Engineer: The target is the metazoan translation initiation factor eIF2B subunit beta.

Target sequence: ENYHISWQDSRNRSETTLNNMPGADKETDLSERIEAFLADLKRGGSGTGPLRGSGEMARETTALLRRITAQARWSSAGDLMEIIRNEGRRMTAAQPSETTVGNMVRRVLKIIREEYARSRGSSEETDQQESLHKLLTSGGLSEENFRQHFASLKANVIEAINELLTELEGTTDNIAMQALEHIHSNEVIMTIGRSRTVEAFLKDAARKRKFHVIVAECAPFCQGHEMATSLSKAGIETTVIADAAIFAVMSRVNKVIIGTQTVLANGGLRAVNGTHTLALAAKHHSTPLIVCAPMFKLSPQFPNEEEIFHKFVSPHEVLPFTEGEILSKVNVHCPVFDYVPPELITLFISNIGGNAPSYIYRLMSELYHPEDHEL

Starting minibinder: SREERKERAFDRFWERVERRIEREGIPERRAFLIRWRILYIERLLKDFLRNNDVSLEEFREELDRLYDSLFR

Folding the sequences together gives this model.
Amino acid sequence: ENYHISWQDSRNRSETTLNNMPGADKETDLSERIEAFLADLKRGGSGTGPLRGSGEMARETTALLRRITAQARWSSAGDLMEIIRNEGRRMTAAQPSETTVGNMVRRVLKIIREEYARSRGSSEETDQQESLHKLLTSGGLSEENFRQHFASLKANVIEAINELLTELEGTTDNIAMQALEHIHSNEVIMTIGRSRTVEAFLKDAARKRKFHVIVAECAPFCQGHEMATSLSKAGIETTVIADAAIFAVMSRVNKVIIGTQTVLANGGLRAVNGTHTLALAAKHHSTPLIVCAPMFKLSPQFPNEEEIFHKFVSPHEVLPFTEGEILSKVNVHCPVFDYVPPELITLFISNIGGNAPSYIYRLMSELYHPEDHEL
Amino acid sequence: SREERKERAFDRFWERVERRIEREGIPERRAFLIRWRILYIERLLKDFLRNNDVSLEEFREELDRLYDSLFR
Repeated sequence: ENYHISWQDSRNRSETTLNNMPGADKETDLSERIEAFLADLKRGGSGTGPLRGSGEMARETTALLRRITAQARWSSAGDLMEIIRNEGRRMTAAQPSETTVGNMVRRVLKIIREEYARSRGSSEETDQQESLHKLLTSGGLSEENFRQHFASLKANVIEAINELLTELEGTTDNIAMQALEHIHSNEVIMTIGRSRTVEAFLKDAARKRKFHVIVAECAPFCQGHEMATSLSKAGIETTVIADAAIFAVMSRVNKVIIGTQTVLANGGLRAVNGTHTLALAAKHHSTPLIVCAPMFKLSPQFPNEEEIFHKFVSPHEVLPFTEGEILSKVNVHCPVFDYVPPELITLFISNIGGNAPSYIYRLMSELYHPEDHEL
Repeated sequence: SREERKERAFDRFWERVERRIEREGIPERRAFLIRWRILYIERLLKDFLRNNDVSLEEFREELDRLYDSLFR
């Protein structure tokens, strides 16, 4: 329990103590960086931990995985993959609600598989029937042991991870630049809470369109207040409503545009509490629901995995301390996340373009290898 | 063309898989994993068939073997 906490701000001193050697080597420095990242995850995910957005979480996780690839001792792709899986399991255990971490681990595992296969790609071709058989059984089933050594593999994997980092850096801008295709002047747009992606999307449209945004505040943290302030400072006419007013106001709304924490394997969402109510209200009024979601938020998790919805906040966020008598007499539940079924969603907008929820399945298959559905 | 006939054979294979998933009431998570494997193979297969010439008969035989392996 005292592994790191008092040393977070003086990280170098704590990590040097853990190494117990003068002039720490690369593997010892790597271990210290891994433990520091795990400690940060235990303090909270991208929405509740150190002031870190999901995009930053994706980039930091990927950069750590690149460092592991560069500095850990491994000789074969199989060795590297096991190291990456072990650290990915530790990261997931440190903050189960932070699905972005597992997603980036899976992206890197797929990179390793593909670079290994490319290195092997000049294998002899003596029988096309046998090659087809191997493709249909090996490519989709895990019979490869990844034990052959290739001198260029490390450099090739690192270069592919660098390409992934470049993709991550451009994600918000690539989503935001699509906004003019979807937002027209004189429209009323509703959103909930605060999403930096939706914020960028709306601000991009405001460069050429005049429209009104209604922001549901998203109690109890009311991050919608920060969202509304940011939009107003950008010159966008903005109104804040209580979450309970969503149905009352929806008849005046032309479209709903939201972010999400996670896009699930079935195309549904894990989103901030209140989002399911918003989606139902939109459906009731035949108002389109558009979700802005970077590709790194697509996760091969299924809605019935209860641990991804097991995050609650203090009862005092719902009832103030002055309500002490009530708190002694009732149970108070404050869930952070809400499930939105895919049938309530009209369109996803990601950094690669717009897709219907039914297409999420195919996008998932392009991002991750089937064997990596569980770490 | 020969590629078109193989593509239709793959489509029929996919339909066969979906019919079995529905008929047997395969749980949603397992069905997801089966479909994911087929999608992944489909992508690799398109590249393979552009660069290799396998008879339609041999292709169908391997699809039958894949089908059996998906449901074991």

Analyst: All the structures and binding effects discussed here are predicted, not measured.

Engineer: What does Asn52His do, in the binder's loop between helices 2 and 3?

Analyst: It scores level with the starting design, which stays the baseline. Histidine rests against the target's Gln128, just as asparagine does.

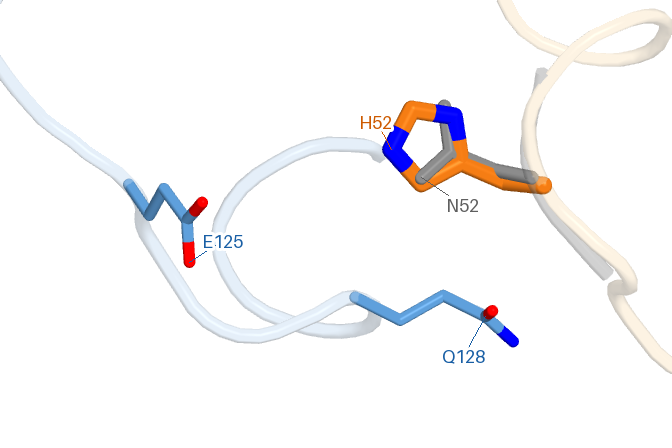
Asn52His near target Glu125 and Gln128, with the old side chain gray, the new one orange and target residues blue. Throughout, dashed lines are the polar contacts of just the one model drawn; a bond that most other predictions lack is treated as absent in the text.

Engineer: And Ile41Lys, in helix 2?

Analyst: The prediction is essentially unchanged, so isoleucine stays. It touches target Gly140, whereas lysine lies against target Leu136 and hydrogen-bonds to the backbone of Leu135, apparently an even trade.

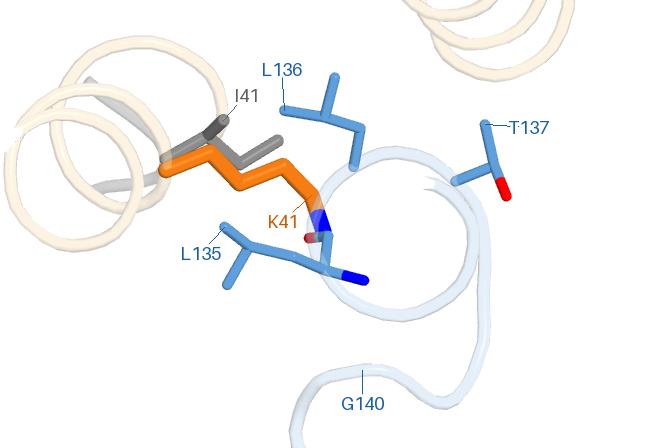
Ile41Lys with target Leu135, Leu136, Thr137 and Gly140.

Engineer: How does Phe48Leu fare, further along that helix?

Analyst: It ties with the baseline and is not kept. Phenylalanine covers the target's Ser131, Leu132 and Leu135. The smaller side chain misses the serine but still meets the leucines, which may be the contacts that matter.

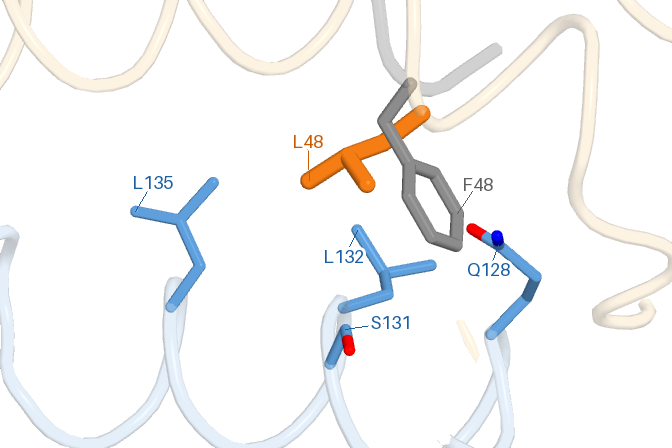
Phe48Leu with target Gln128, Ser131, Leu132 and Leu135.

Engineer: What about Glu58Ala together with Glu62Ser, in helix 3?

Analyst: The pair is neutral by the score, and both glutamates stay. Alanine still touches target Gln129. Serine keeps target Leu132 and Leu136 but gives up His133, hydrogen bond included, so that bond looks dispensable here.

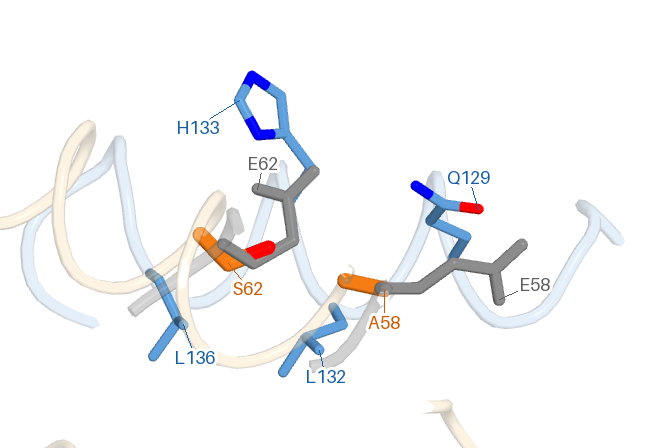
Glu58Ala and Glu62Ser with target Gln129, Leu132, His133 and Leu136.

Engineer: Back in helix 2, what comes of Phe48Trp?

Analyst: No real predicted change, so the baseline stands. Like leucine, tryptophan loses target Ser131 and retains Leu132 and Leu135. This patch seems to accept hydrophobic side chains of quite different sizes.

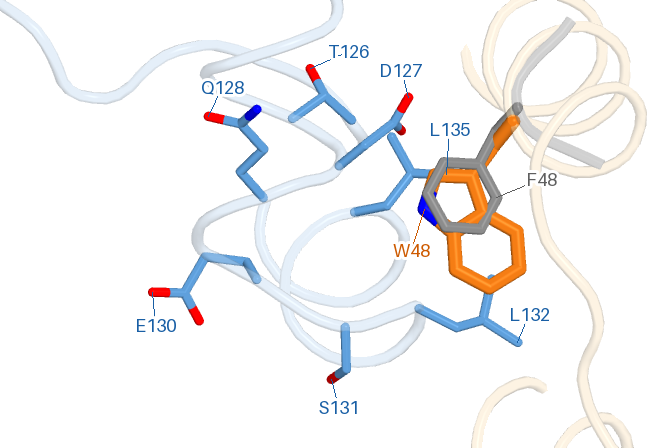
Phe48Trp with target residues including Ser131, Leu132 and Leu135.

Engineer: Suppose we combine Glu28Phe in helix 2 with Asp53Tyr in the following loop?

Analyst: That candidate is inferior by the score and is dropped. Phenylalanine keeps target Phe302 and adds Asn266, but tyrosine finds no stable partner, and the backbone hydrogen bond from position 53 to target Gln128 disappears. Among other losses, binder Trp36 no longer bonds to the backbone of target Tyr368. Either replacement could be responsible.

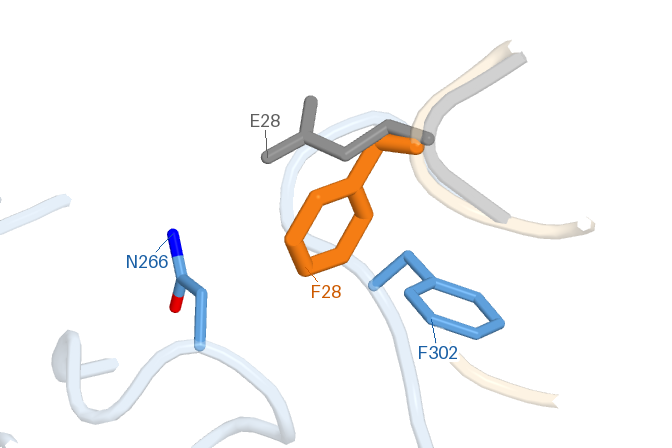
Glu28Phe with target Asn266 and Phe302.

Engineer: What does Ser69Leu do in helix 3?

Analyst: It brings a predicted gain and becomes the baseline. Serine has no lasting contact, while leucine grazes the target's Thr137 and Leu141. Elsewhere, binder Arg37 gains a hydrogen bond to the backbone of target Gly139, and binder Leu33 reaches target Pro370. Leucine favors helices more than serine does, so the benefit may be partly indirect.

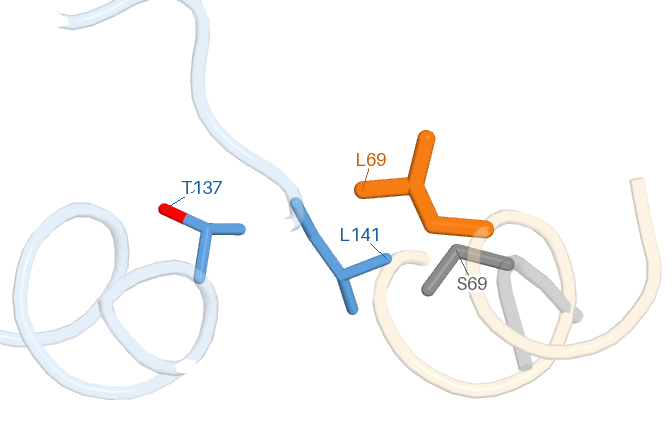
Ser69Leu with target Thr137 and Leu141.

Engineer: And Leu39Ala with Ile41Val, both in helix 2?

Analyst: The modelled interaction gets stronger, and both are carried forward. Alanine keeps the target's Tyr361 and Arg362 but releases Ser365. Isoleucine by now touches target Leu135 and Leu136, and valine retains only the latter. Binder Trp14 also comes against target Tyr361 and Arg362. Smaller side chains may let the binder settle more comfortably, though neither replacement can be credited alone.

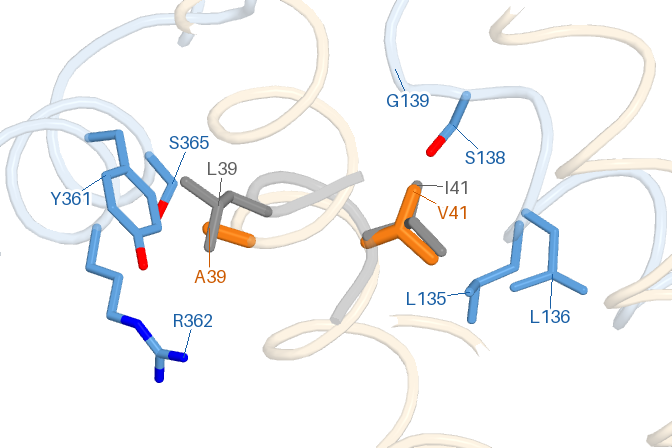
Leu39Ala and Ile41Val with target residues including Leu135, Leu136, Tyr361, Arg362 and Ser365.

Engineer: What if Glu58Arg reverses a charge in helix 3?

Analyst: The score hardly moves, and glutamate stays. Arginine keeps the contact with target Gln129 and adds a hydrogen bond, but binder Glu61 loses its own bond to that residue, perhaps cancelling any benefit.

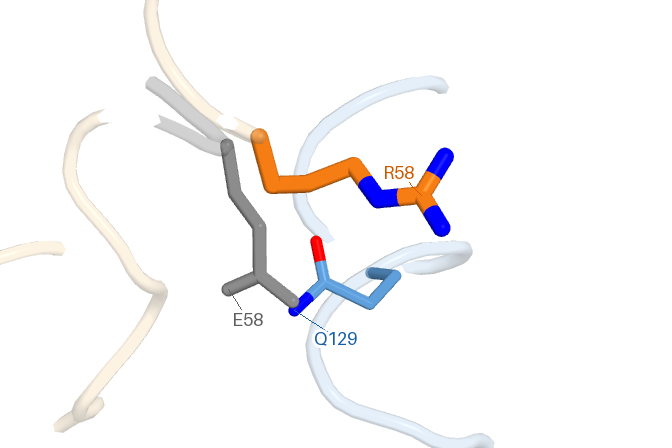
Glu58Arg with target Gln129.

Engineer: How do Phe32Met and Arg35Val fare together in helix 2?

Analyst: They give a predicted loss, so neither is kept. Phenylalanine nestles among the target's Ala265, Phe302, Tyr361 and Met364, of which methionine reaches only Phe302. Valine touches target Tyr361 as arginine does. Poorer filling of that hydrophobic patch is a plausible cause, but this candidate does not separate the replacements.

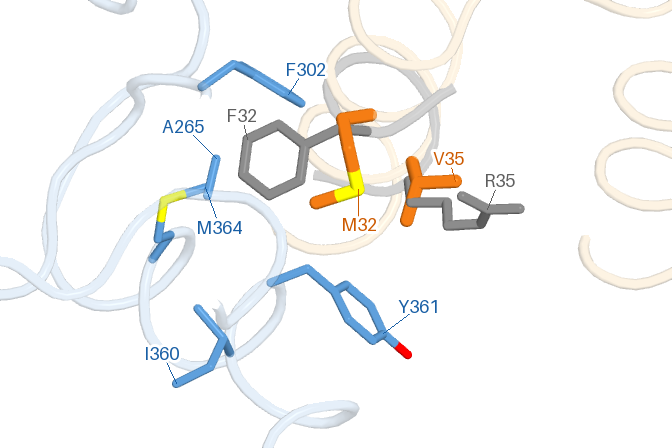
Phe32Met and Arg35Val with target Ala265, Phe302, Ile360, Tyr361 and Met364.

Engineer: What about Trp14Gln in helix 1 with Glu62His in helix 3?

Analyst: They match the baseline by the score and are set aside. Glutamine loses tryptophan's contact with target Tyr361 and only brushes Arg362. Histidine keeps the hydrogen bond to target Gln129, loses the one to His133 and picks up Leu136. Either the changes matter little or they offset each other.

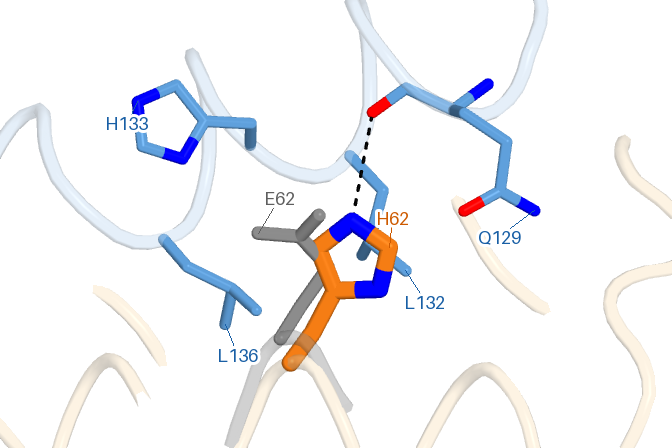
Glu62His with target Gln129, Leu132, His133 and Leu136.

Engineer: And Trp14Met alone?

Analyst: Another predicted tie, leaving tryptophan in place. Methionine holds neither target Tyr361 nor Arg362, which suggests that the ring's contacts there contribute little.

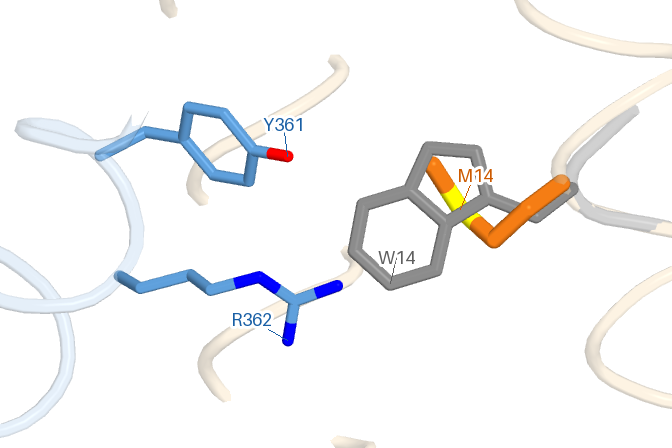
Trp14Met with target Tyr361 and Arg362.

Engineer: What comes of Leu33Met, in helix 2?

Analyst: It is superior by the score and becomes the baseline. Both side chains lie against the target's Pro370 and His373, so the contacts do not explain the gain. Flexible, unbranched methionine may simply fit that surface better.

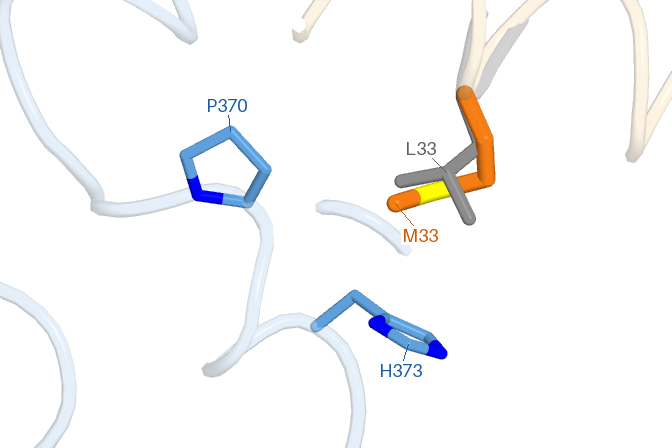
Leu33Met with target Pro370 and His373.

Engineer: A turn earlier in the helix, what does Arg29Glu do?

Analyst: The modelled interaction holds steady, and arginine remains. Glutamate still touches target Phe302 but forfeits the hydrogen bond to Asn304 and the salt bridge with Glu305. Those links may be worth little because water competes for them.

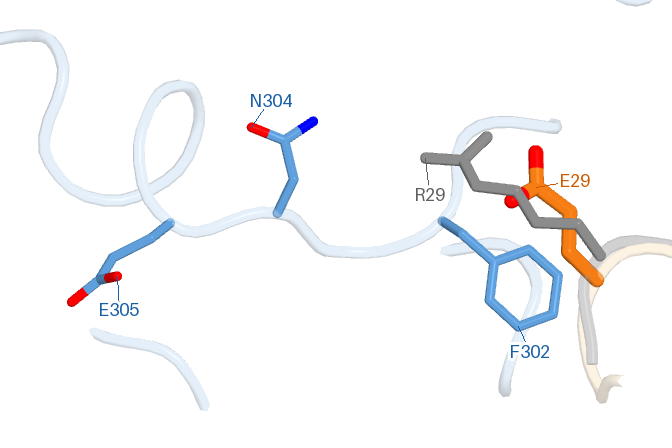
Arg29Glu with target Phe302, Asn304 and Glu305.

Engineer: How about Asp53Asn, in the loop?

Analyst: It makes no appreciable difference to the score and is not adopted. The backbone hydrogen bond to target Gln128 survives, so the negative charge seems unnecessary.

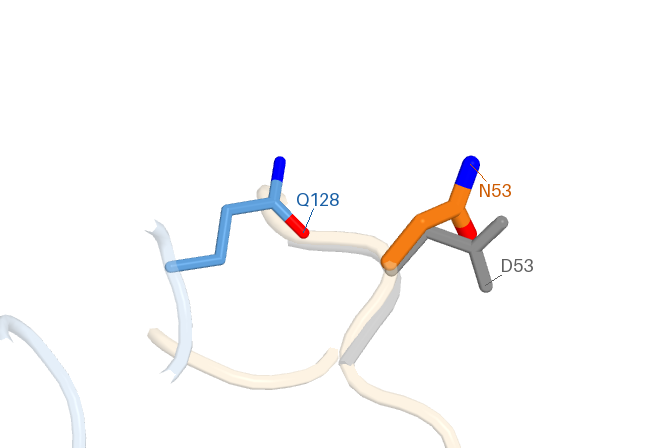
Asp53Asn with target Gln128.

Engineer: And Tyr40Phe, in helix 2?

Analyst: The modelled interaction gets weaker, so tyrosine stays. Phenylalanine keeps the target's Gly139, His369 and Pro370 and adds Ser365. However, binder Met33 loses target Pro370, and binder Arg37 loses target Leu141 and its bond to the Gly139 backbone. The hydroxyl may help position these neighbors, although it shows no hydrogen bond to the target itself.

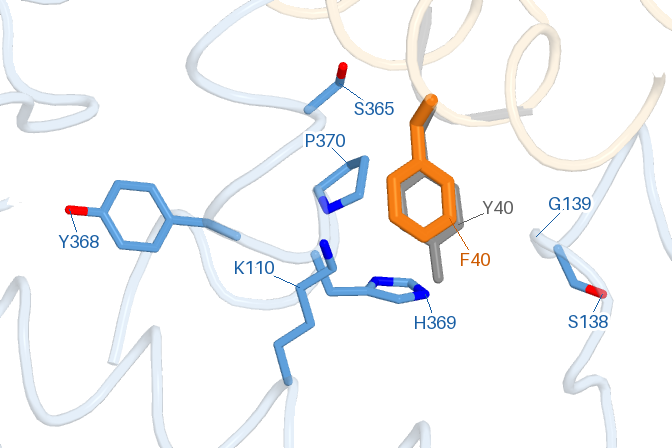
Tyr40Phe with target residues including Gly139, Ser365, His369 and Pro370.

Engineer: Which design is best overall?

Analyst: The one carrying Leu33Met, Leu39Ala, Ile41Val and Ser69Leu. It is far superior to the start by the score, and its interface is predicted with confidence.

Final sequence: SREERKERAFDRFWERVERRIEREGIPERRAFMIRWRIAYVERLLKDFLRNNDVSLEEFREELDRLYDLLFR

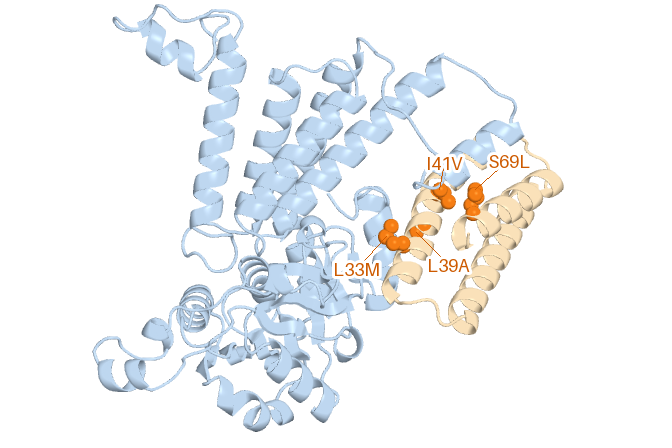
The final complex, with the target pale blue, the binder pale orange and side chains that differ from the start as orange spheres.

Engineer: So what does this target want from a binder?

Analyst: The predictions favor an interface carried by aromatic residues on helix 2. Binder Phe32 fills the patch around target Phe302 and Tyr361, while binder Tyr40 lies against target His369 and Pro370. Binder Trp36 and Arg37 hydrogen-bond to the target's backbone, though no candidate tests them. Around this core, the favored binder residues are methionine at 33, alanine at 39 paired with valine at 41, and leucine at 69.

Binder position 48 takes any of the hydrophobic side chains tried against target Leu132 and Leu135. Positions 14, 29, 52, 58 and 62 also look tolerant, and a new hydrogen bond from 41 or 58 brings no predicted gain. The predictions argue against removing the Tyr40 hydroxyl, pairing Phe32Met with Arg35Val, and pairing Glu28Phe with Asp53Tyr.